Changing an antibody against YfiB, round by round

An aspartate, set in a loop between a glycine and a glutamate just ahead of a helix, marked this site on YfiB, an outer-membrane lipoprotein of Pseudomonas aeruginosa. The binder was an antibody Fv, numbered sequentially along each chain. All structures and binding effects here were computed by a prediction model, not measured at the bench.

Target sequence: CQTKPPQTGLSAEQIAVLQEQGFELRDEGWEFGMSSKVLFGNNLDRLNPDSRNTLTKIARALLAVDIDKVRLEGHTDNYGDEGYNQKLSERRAESVAAVFREAGMPAANIEVRGLGMSKPVADNKTRAGRSENRRVAIIVPAE

Starting design: VH: QVQLVQSGAEVKKPGASVKVSCKAFGYTLTDYGIHWVRQAPGQGLEWVGWISGKSGRTNYAQKFQGRVTMTRDTSISTAYMELSRLRSDDTAVYYCARTSTLVNGGGIWGQGTMVTVSS VL: DIQMTQSPSSVSASVGDRVTIACRASESVEINLNWYQQRPGKAPQLLIYAASYLQSGVPSRFSGSGSGTDFTLTINSLQPEDFATYYCQQYEDESGTFGGGTKLEIK

The two are predicted to dock like this:
Amino acid sequence: CQTKPPQTGLSAEQIAVLQEQGFELRDEGWEFGMSSKVLFGNNLDRLNPDSRNTLTKIARALLAVDIDKVRLEGHTDNYGDEGYNQKLSERRAESVAAVFREAGMPAANIEVRGLGMSKPVADNKTRAGRSENRRVAIIVPAE
Amino acid sequence: QVQLVQSGAEVKKPGASVKVSCKAFGYTLTDYGIHWVRQAPGQGLEWVGWISGKSGRTNYAQKFQGRVTMTRDTSISTAYMELSRLRSDDTAVYYCARTSTLVNGGGIWGQGTMVTVSS
Amino acid sequence: DIQMTQSPSSVSASVGDRVTIACRASESVEINLNWYQQRPGKAPQLLIYAASYLQSGVPSRFSGSGSGTDFTLTINSLQPEDFATYYCQQYEDESGTFGGGTKLEIK
């Protein structure tokens, strides 16, 4: 029988839930990205009902294992004005944040960042790559 | 109030260059991008290019590559479009237009600058 | 480049009529489409952004719809000040291409 020393970071149960929800470990923590097309459909920054339901389920699954701190990052492709893209990405991340607050996550524990075009994950020279860059990322810090 | 005020009309000979200015009032020039759009007499709107507010990065319509340069002087809140090697079919009204937090395109327009190219 | 085709090129209508103007993109622009009004001798003015969002100060008789490749501007109960030329513009790619315009004339 082994004792549990003091632990920083996420428990094995928390990691298992993150993996079940589709989060992958990256440099800044456990990350799950959703495309802006899936989230907003034909709306600029208003979530469609299916995406609200999915986000609610994610938030509840996290809260059920005492994960109550997230960072939400909005991202765009590199087309258009940098200032516009930064503000749009911030509004989109804030729409996701509202769902997490409604699900019971403390507002003080939800960080919103609008990163605009500054952190691409795919090639902006292709339409498919630009579509991948237009996303909101949910990040659970590893520590 | 936000507005864009452009320089006055110009008459140029073929082969010359023209530099149109667009002075911004009521906001910080580096907060929003500036589009340049032209309209030949009796014709529709034609996009010339764009300059980023924050970085000053430019993007030009392919038709104008190599002939247009867009710049800005943030110390006097002014954007510029320079078109070189002018020809008669460059005769048009040239507009500057600003983006906004909600609009990626021409949310606010200048009054236009007539450029006439004639021999 | 993404090509924008507007139809009709002109339309004659009376005050009080409902007018519909179409804009078609050669490939999907999602909702990245603006509508502008231009009165003679004046700079264009934004009416609709992101396909369906009404710009501040624009009367509610104007509306926009569509996504992907097919877009519509509708003017309900036409007013005398609405006789102008209307343009769509896409901003999905870096070119900012305009439609050819639709001139709305009084019958």

In the starting model, the heavy chain met that aspartate, D81, along with the target's G80, E82, Y84, K87 and R91. The light chain covered the target's N42 to L44 loop and reached Y79, R127 and R134. Each round changed the best design so far, the incumbent.

Round 1 made heavy-chain G107A, at a CDR-H3 glycine with no lasting target contact. The design ranked better and became the incumbent. Alanine made no steady contact either, though heavy-chain R57 gained a hydrogen bond to the backbone of target G80. Any benefit was presumably indirect.

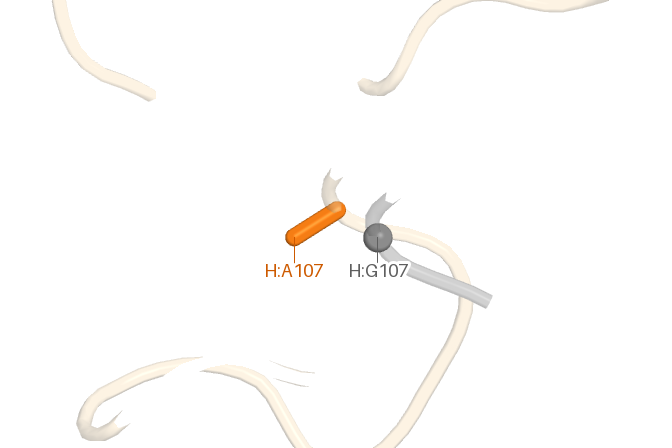
Heavy-chain G107A, with no target residue near enough to draw; close-ups show old side chains in gray, new ones in orange and target residues in blue. Dashes in these pictures mark polar contacts in a single prediction; the description keeps to bonds found in a majority of the models.

Round 2 tried heavy-chain G33N in CDR-H1, where the glycine's backbone hydrogen-bonded to target D81. The ranking hardly moved, and the incumbent stayed. Asparagine kept the bond and rested against D81, but heavy-chain W50 lost its packing on the same loop, so gains and losses may have cancelled.

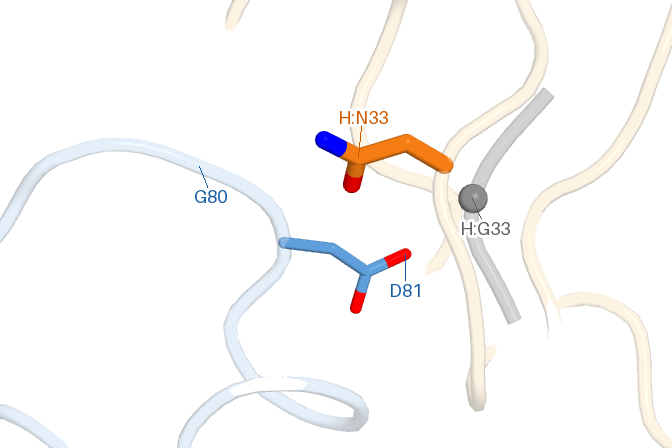
Heavy-chain G33N beside target G80 and D81.

Round 3 paired heavy-chain R57S with light-chain E94F. The CDR-H2 arginine had bonded to the target backbone at N78 and G80 and formed a salt bridge with E82; the CDR-L3 glutamate had contacted Y79 and G80. The pair was predicted to bind worse. Phenylalanine still engaged Y79 and G80, but serine only grazed E82, making the arginine's lost bonds a plausible cost.

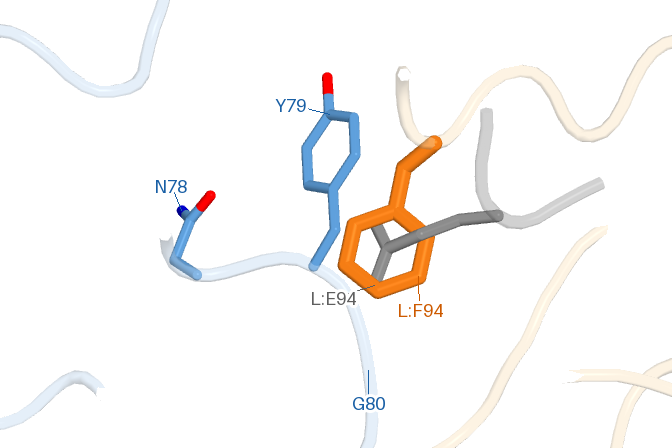
Light-chain E94F with target N78, Y79 and G80.

Round 4 combined heavy-chain G33R/W50Y/G53K with light-chain I31S. The glycines had lain by target D81, the tryptophan against G80 and D81, and the CDR-L1 isoleucine across N42 to L44. The design ranked far worse. It could not be placed reliably on the target. Long side chains may have crowded the D81 loop, but no single change could be blamed.

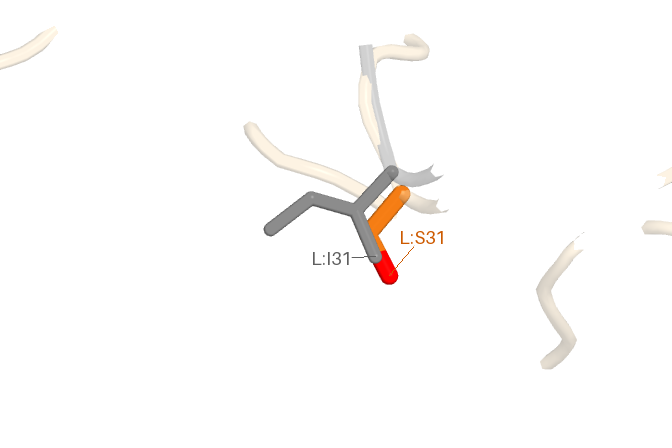
Light-chain I31S, with the old binder overlaid on the new pose and no target residue in range.

In round 5, heavy-chain W50N and light-chain A50L replaced the tryptophan over target G80 and D81 and the CDR-L2 alanine against target L44. The modelled interface deteriorated sharply. The pose was too uncertain to show whether lost aromatic packing or added bulk was responsible.

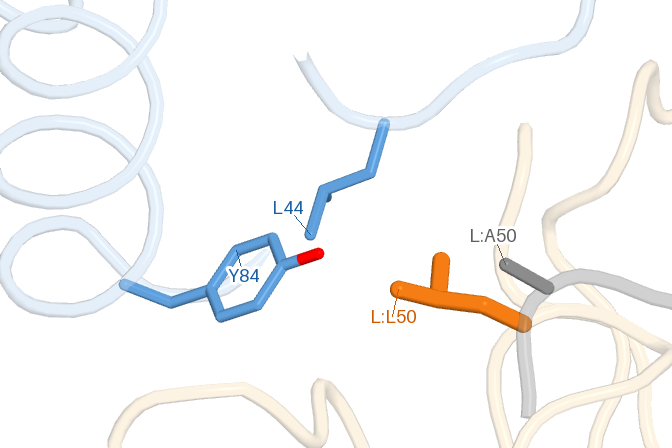
Light-chain A50L with target L44 and Y84.

Round 6 brought heavy-chain T99Y, at a CDR-H3 threonine that grazed target D81, and light-chain I31R, at the isoleucine lying on target N42 to L44. Predicted binding was far worse. Again no dependable pose emerged; perhaps one or both larger residues did not fit.

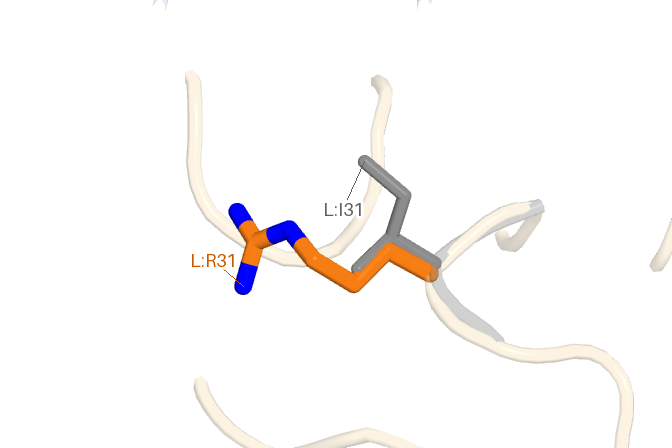
Light-chain I31R, with the old binder superimposed on the new pose and no target residue close enough to show.

Round 7 made heavy-chain T101E and light-chain E30D. The CDR-H3 threonine had rested on target K87, with a backbone hydrogen bond to R91, while the CDR-L1 glutamate only brushed R134. The modelled interface improved, and both changes were kept. Heavy-chain E101 retained the threonine's contacts and put a negative charge near those basic residues, which probably suited them. The shorter light-chain D30 formed a salt bridge with target K37.

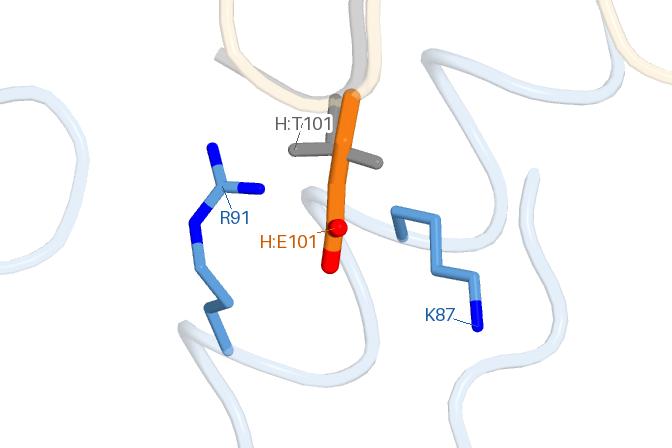
Heavy-chain T101E beside target K87 and R91.

Round 8 tested heavy-chain T99S/A107G, where threonine skimmed target D81 and alanine had no steady partner. It ranked about level and was not kept. Serine settled against D81, but heavy-chain R57 lost its bonds to the target backbone. Undoing round 1 may have masked a gain.

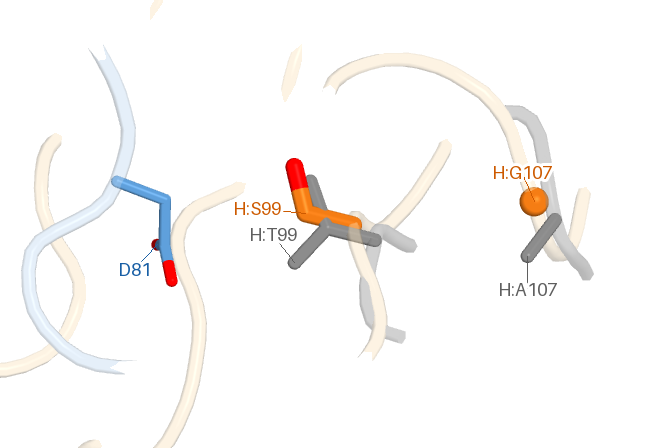
Heavy-chain T99S/A107G with target D81.

Round 9 made light-chain E27V/E94I, replacing a CDR-L1 glutamate salt-bridged to target R127 and the glutamate against target Y79. Predicted binding was much the same, so the incumbent stood. Valine gave up the bridge, but light-chain E92 formed one with R127, possibly compensating. Isoleucine still lay against Y79, suggesting that this contact needed no charge.

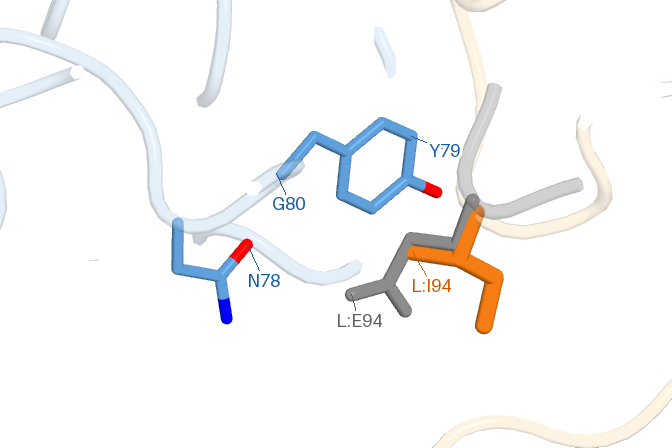
Light-chain E94I with target N78, Y79 and G80.

Round 10 tried heavy-chain S52G, removing a CDR-H2 hydroxyl that hydrogen-bonded to target E82. The design ranked worse. Glycine only brushed D81, and heavy-chain S55 now bonded to E82 through its backbone instead of its side chain, apparently a poor trade in this setting.

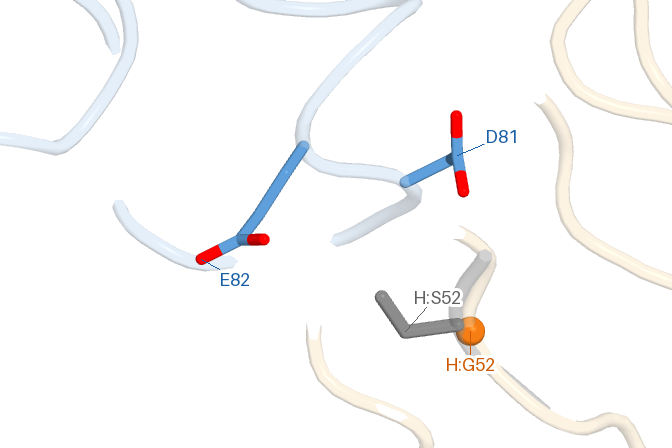
Heavy-chain S52G beside target D81 and E82.

Round 11 combined heavy-chain S52G/T99S with light-chain S95A/G96E. The old heavy-chain residues had bonded to target E82 and grazed D81, respectively; the CDR-L3 pair had no steady contacts. This design was predicted to bind better and became the incumbent. The backbones of heavy-chain K54 and S55 gained hydrogen bonds to E82, heavy-chain S99 fitted against D81, and light-chain E96 just reached G80. Smaller residues may together have let the target loop sit closer. Since the glycine alone had ranked worse, its effect seemed to depend on its companions.

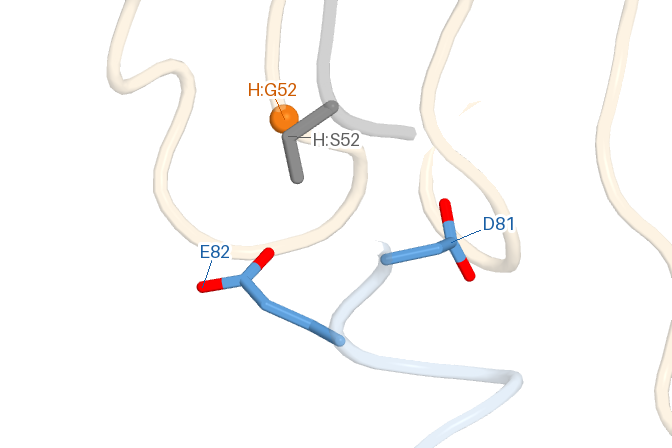
Heavy-chain S52G in round 11, with target D81 and E82.

Round 12 made the reversal heavy-chain E101T, at the glutamate contacting target K87 and R91. The modelled interface deteriorated. Threonine made the same contacts, though light-chain D30 lost its packing against target K37. This isolated a benefit of the glutamate, probably its attraction to the basic helix.

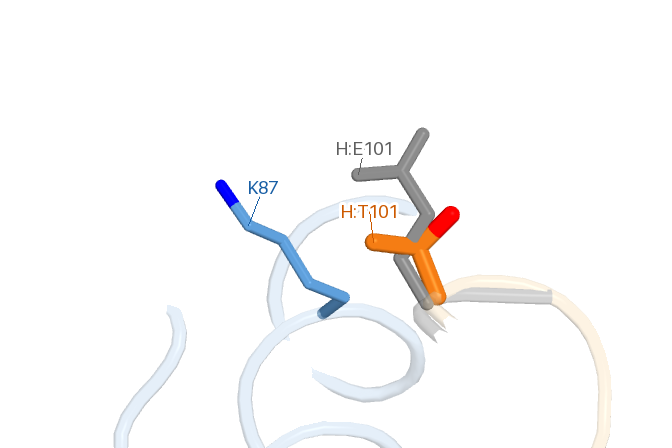
Heavy-chain E101T beside target K87.

Round 13 restored starting residues through heavy-chain G52S/S99T/E101T and light-chain D30E, at positions facing target E82, D81, K87 and K37, respectively. It ranked far worse. Serine regained its bond to E82, but the backbone bonds from heavy-chain K54 and S55 disappeared, and the light-chain acid switched from K37 to R134. The drop exceeded that of round 12, suggesting that more than heavy-chain E101 mattered.

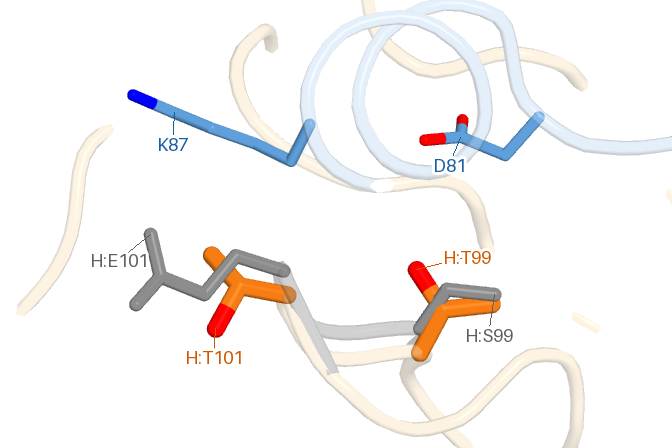
Heavy-chain S99T/E101T with target D81 and K87.

Round 14 paired heavy-chain W50A with light-chain Y53L. The tryptophan had covered target G80 and D81, and the CDR-L2 tyrosine had lain against L44 and bonded to its backbone. The ranking was essentially unchanged, and the incumbent remained. Alanine had no stable contact, while leucine kept the packing with L44. The tryptophan thus appeared dispensable here, a caution against blaming round 5 on its loss alone.

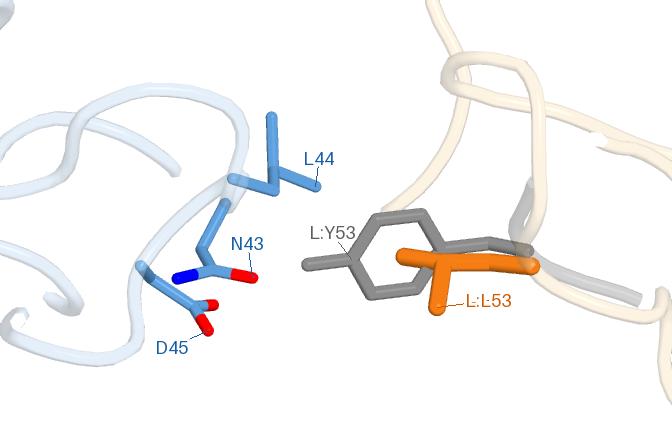
Light-chain Y53L with target N43, L44 and D45.

In round 15, light-chain E27Q neutralized a glutamate salt-bridged to target R127. Predicted binding held about steady, and the change was not adopted. Glutamine hydrogen-bonded to R127. As with valine earlier, the charge at this position seemed optional.

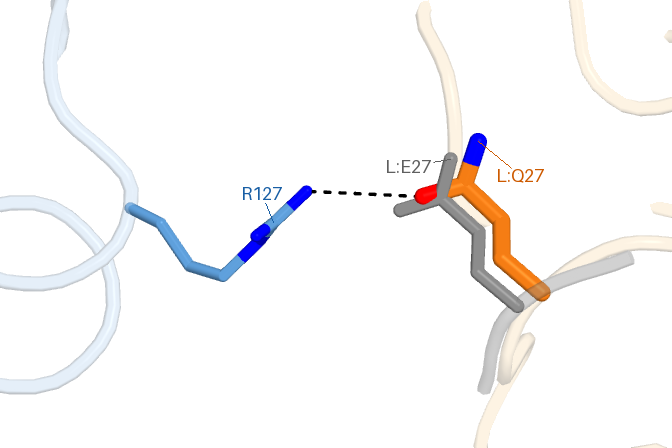
Light-chain E27Q beside target R127.

Round 16 tried light-chain S28D/Y53S, at a serine that skimmed target R127 and the tyrosine on target L44. The design was predicted to bind worse. Aspartate made a backbone hydrogen bond to R127, but the new serine lost touch with L44. Given that leucine had been tolerated there, lost hydrophobic packing was the likelier cause.

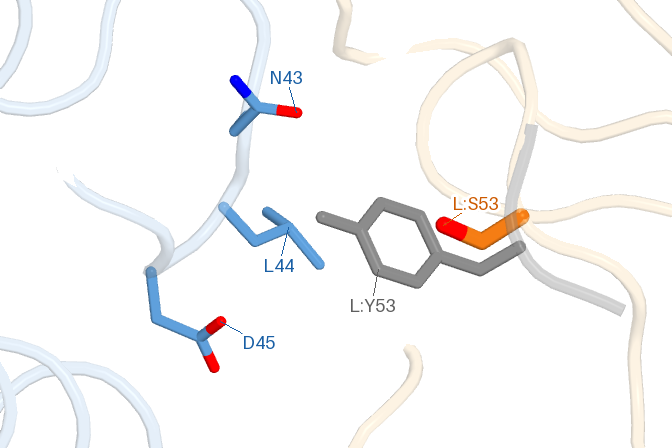
Light-chain Y53S with target N43, L44 and D45.

Round 17 made heavy-chain G52V, at the glycine beside target E82, and light-chain E92L, at a CDR-L3 glutamate salt-bridged to target R127. The modelled interface deteriorated greatly. Valine only brushed G80 to E82, leucine lay against R127 with no charge to offer, and heavy-chain E101 lost its bond to R91. The salt bridge had vanished harmlessly in rounds 14 and 15, so suspicion leaned toward the branched valine.

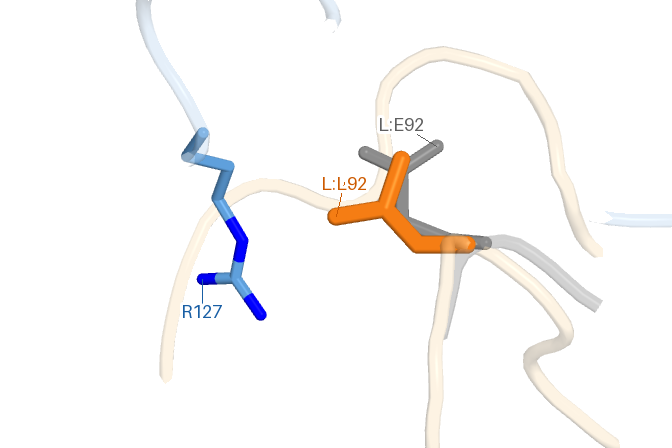
Light-chain E92L beside target R127.

Round 18 joined heavy-chain R57Q to light-chain D30E/D93E/E96P. The arginine had bonded to the backbone of target N78, and the light-chain acids had, in order, paired with K37, grazed Y79 and grazed G80. The result ranked worse. Glutamine and proline made no steady contacts, and light-chain E30 turned to R134. Those shifts apparently outweighed the new packing of light-chain E93 against Y79.

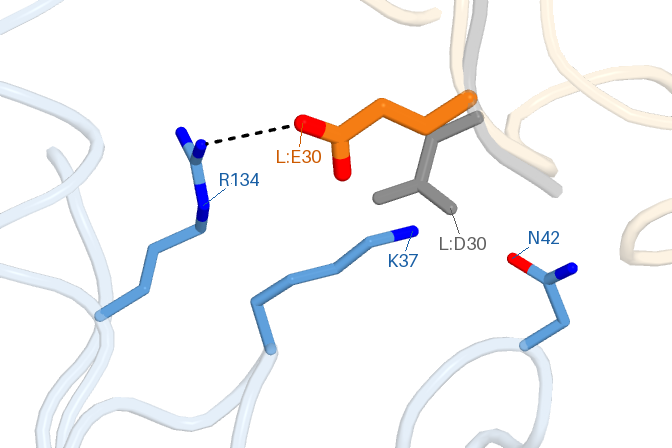
Light-chain D30E with target K37, N42 and R134.

Round 19 combined heavy-chain G52K with light-chain D30Q/I31Q/A50M. The glycine had brushed target E82, the aspartate had paired with K37, and the isoleucine and alanine had both met L44. Predicted binding fell steeply. Lysine reached the target backbone at N78 and G80, and methionine stayed on L44, but the K37 salt bridge became a hydrogen bond and light-chain Q31 touched only N42. Nearby hydrogen bonds to N42 and L44 also went, so a disturbed light-chain fit may have contributed.

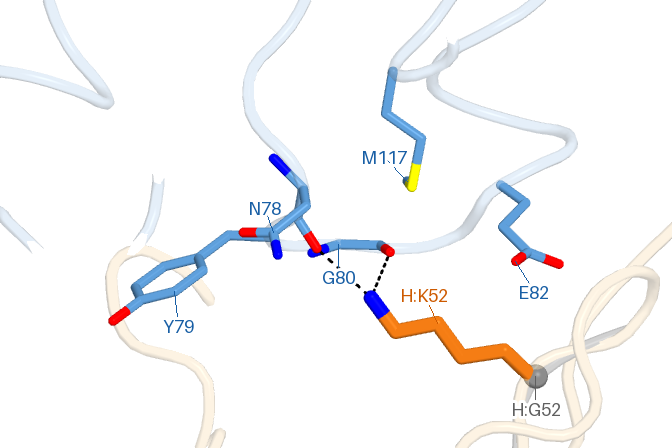
Heavy-chain G52K with target N78, Y79, G80, E82 and M117.

The best design overall came from round 11 and ranked far better than the start, with a confidently predicted interface. It carried heavy-chain S52G/T99S/T101E/G107A and light-chain E30D/S95A/G96E.

Final design: VH: QVQLVQSGAEVKKPGASVKVSCKAFGYTLTDYGIHWVRQAPGQGLEWVGWIGGKSGRTNYAQKFQGRVTMTRDTSISTAYMELSRLRSDDTAVYYCARSSELVNGGAIWGQGTMVTVSS VL: DIQMTQSPSSVSASVGDRVTIACRASESVDINLNWYQQRPGKAPQLLIYAASYLQSGVPSRFSGSGSGTDFTLTINSLQPEDFATYYCQQYEDEAETFGGGTKLEIK

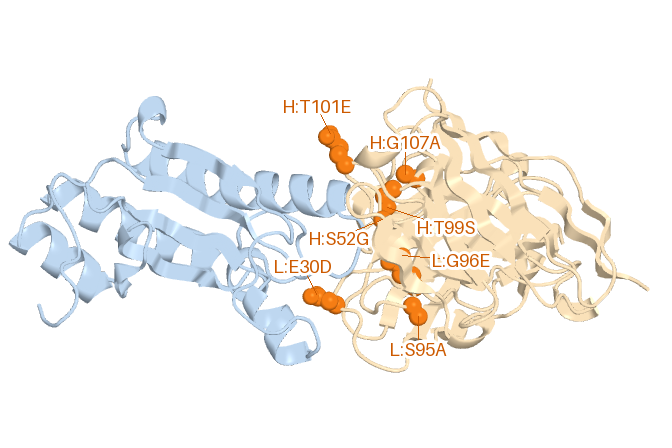
The final complex, with the target in pale blue, the binder in pale orange and side chains that differ from the start as orange spheres.

Around target D81 and E82, the predictions favored small residues and backbone hydrogen bonds, the latter supplied by heavy-chain G33 and G53 to S55. Heavy-chain G52 and S99 were favored only as part of a combination. The target's basic patches suited acids: most clearly heavy-chain E101 by K87 and R91, and probably the short light-chain D30 by K37. Target L44 appeared to want hydrophobic company, from light-chain I31, a small A50, and tyrosine or leucine at position 53.

Heavy-chain W50 and the charges on light-chain E27 and E94 looked negotiable. The changes to avoid, though each was tested only alongside others, were valine or lysine at heavy-chain 52, bulky replacements for the small residues around target D81, loss of heavy-chain R57 and its reach to the target backbone, and polar replacements for the light-chain residues covering target L44.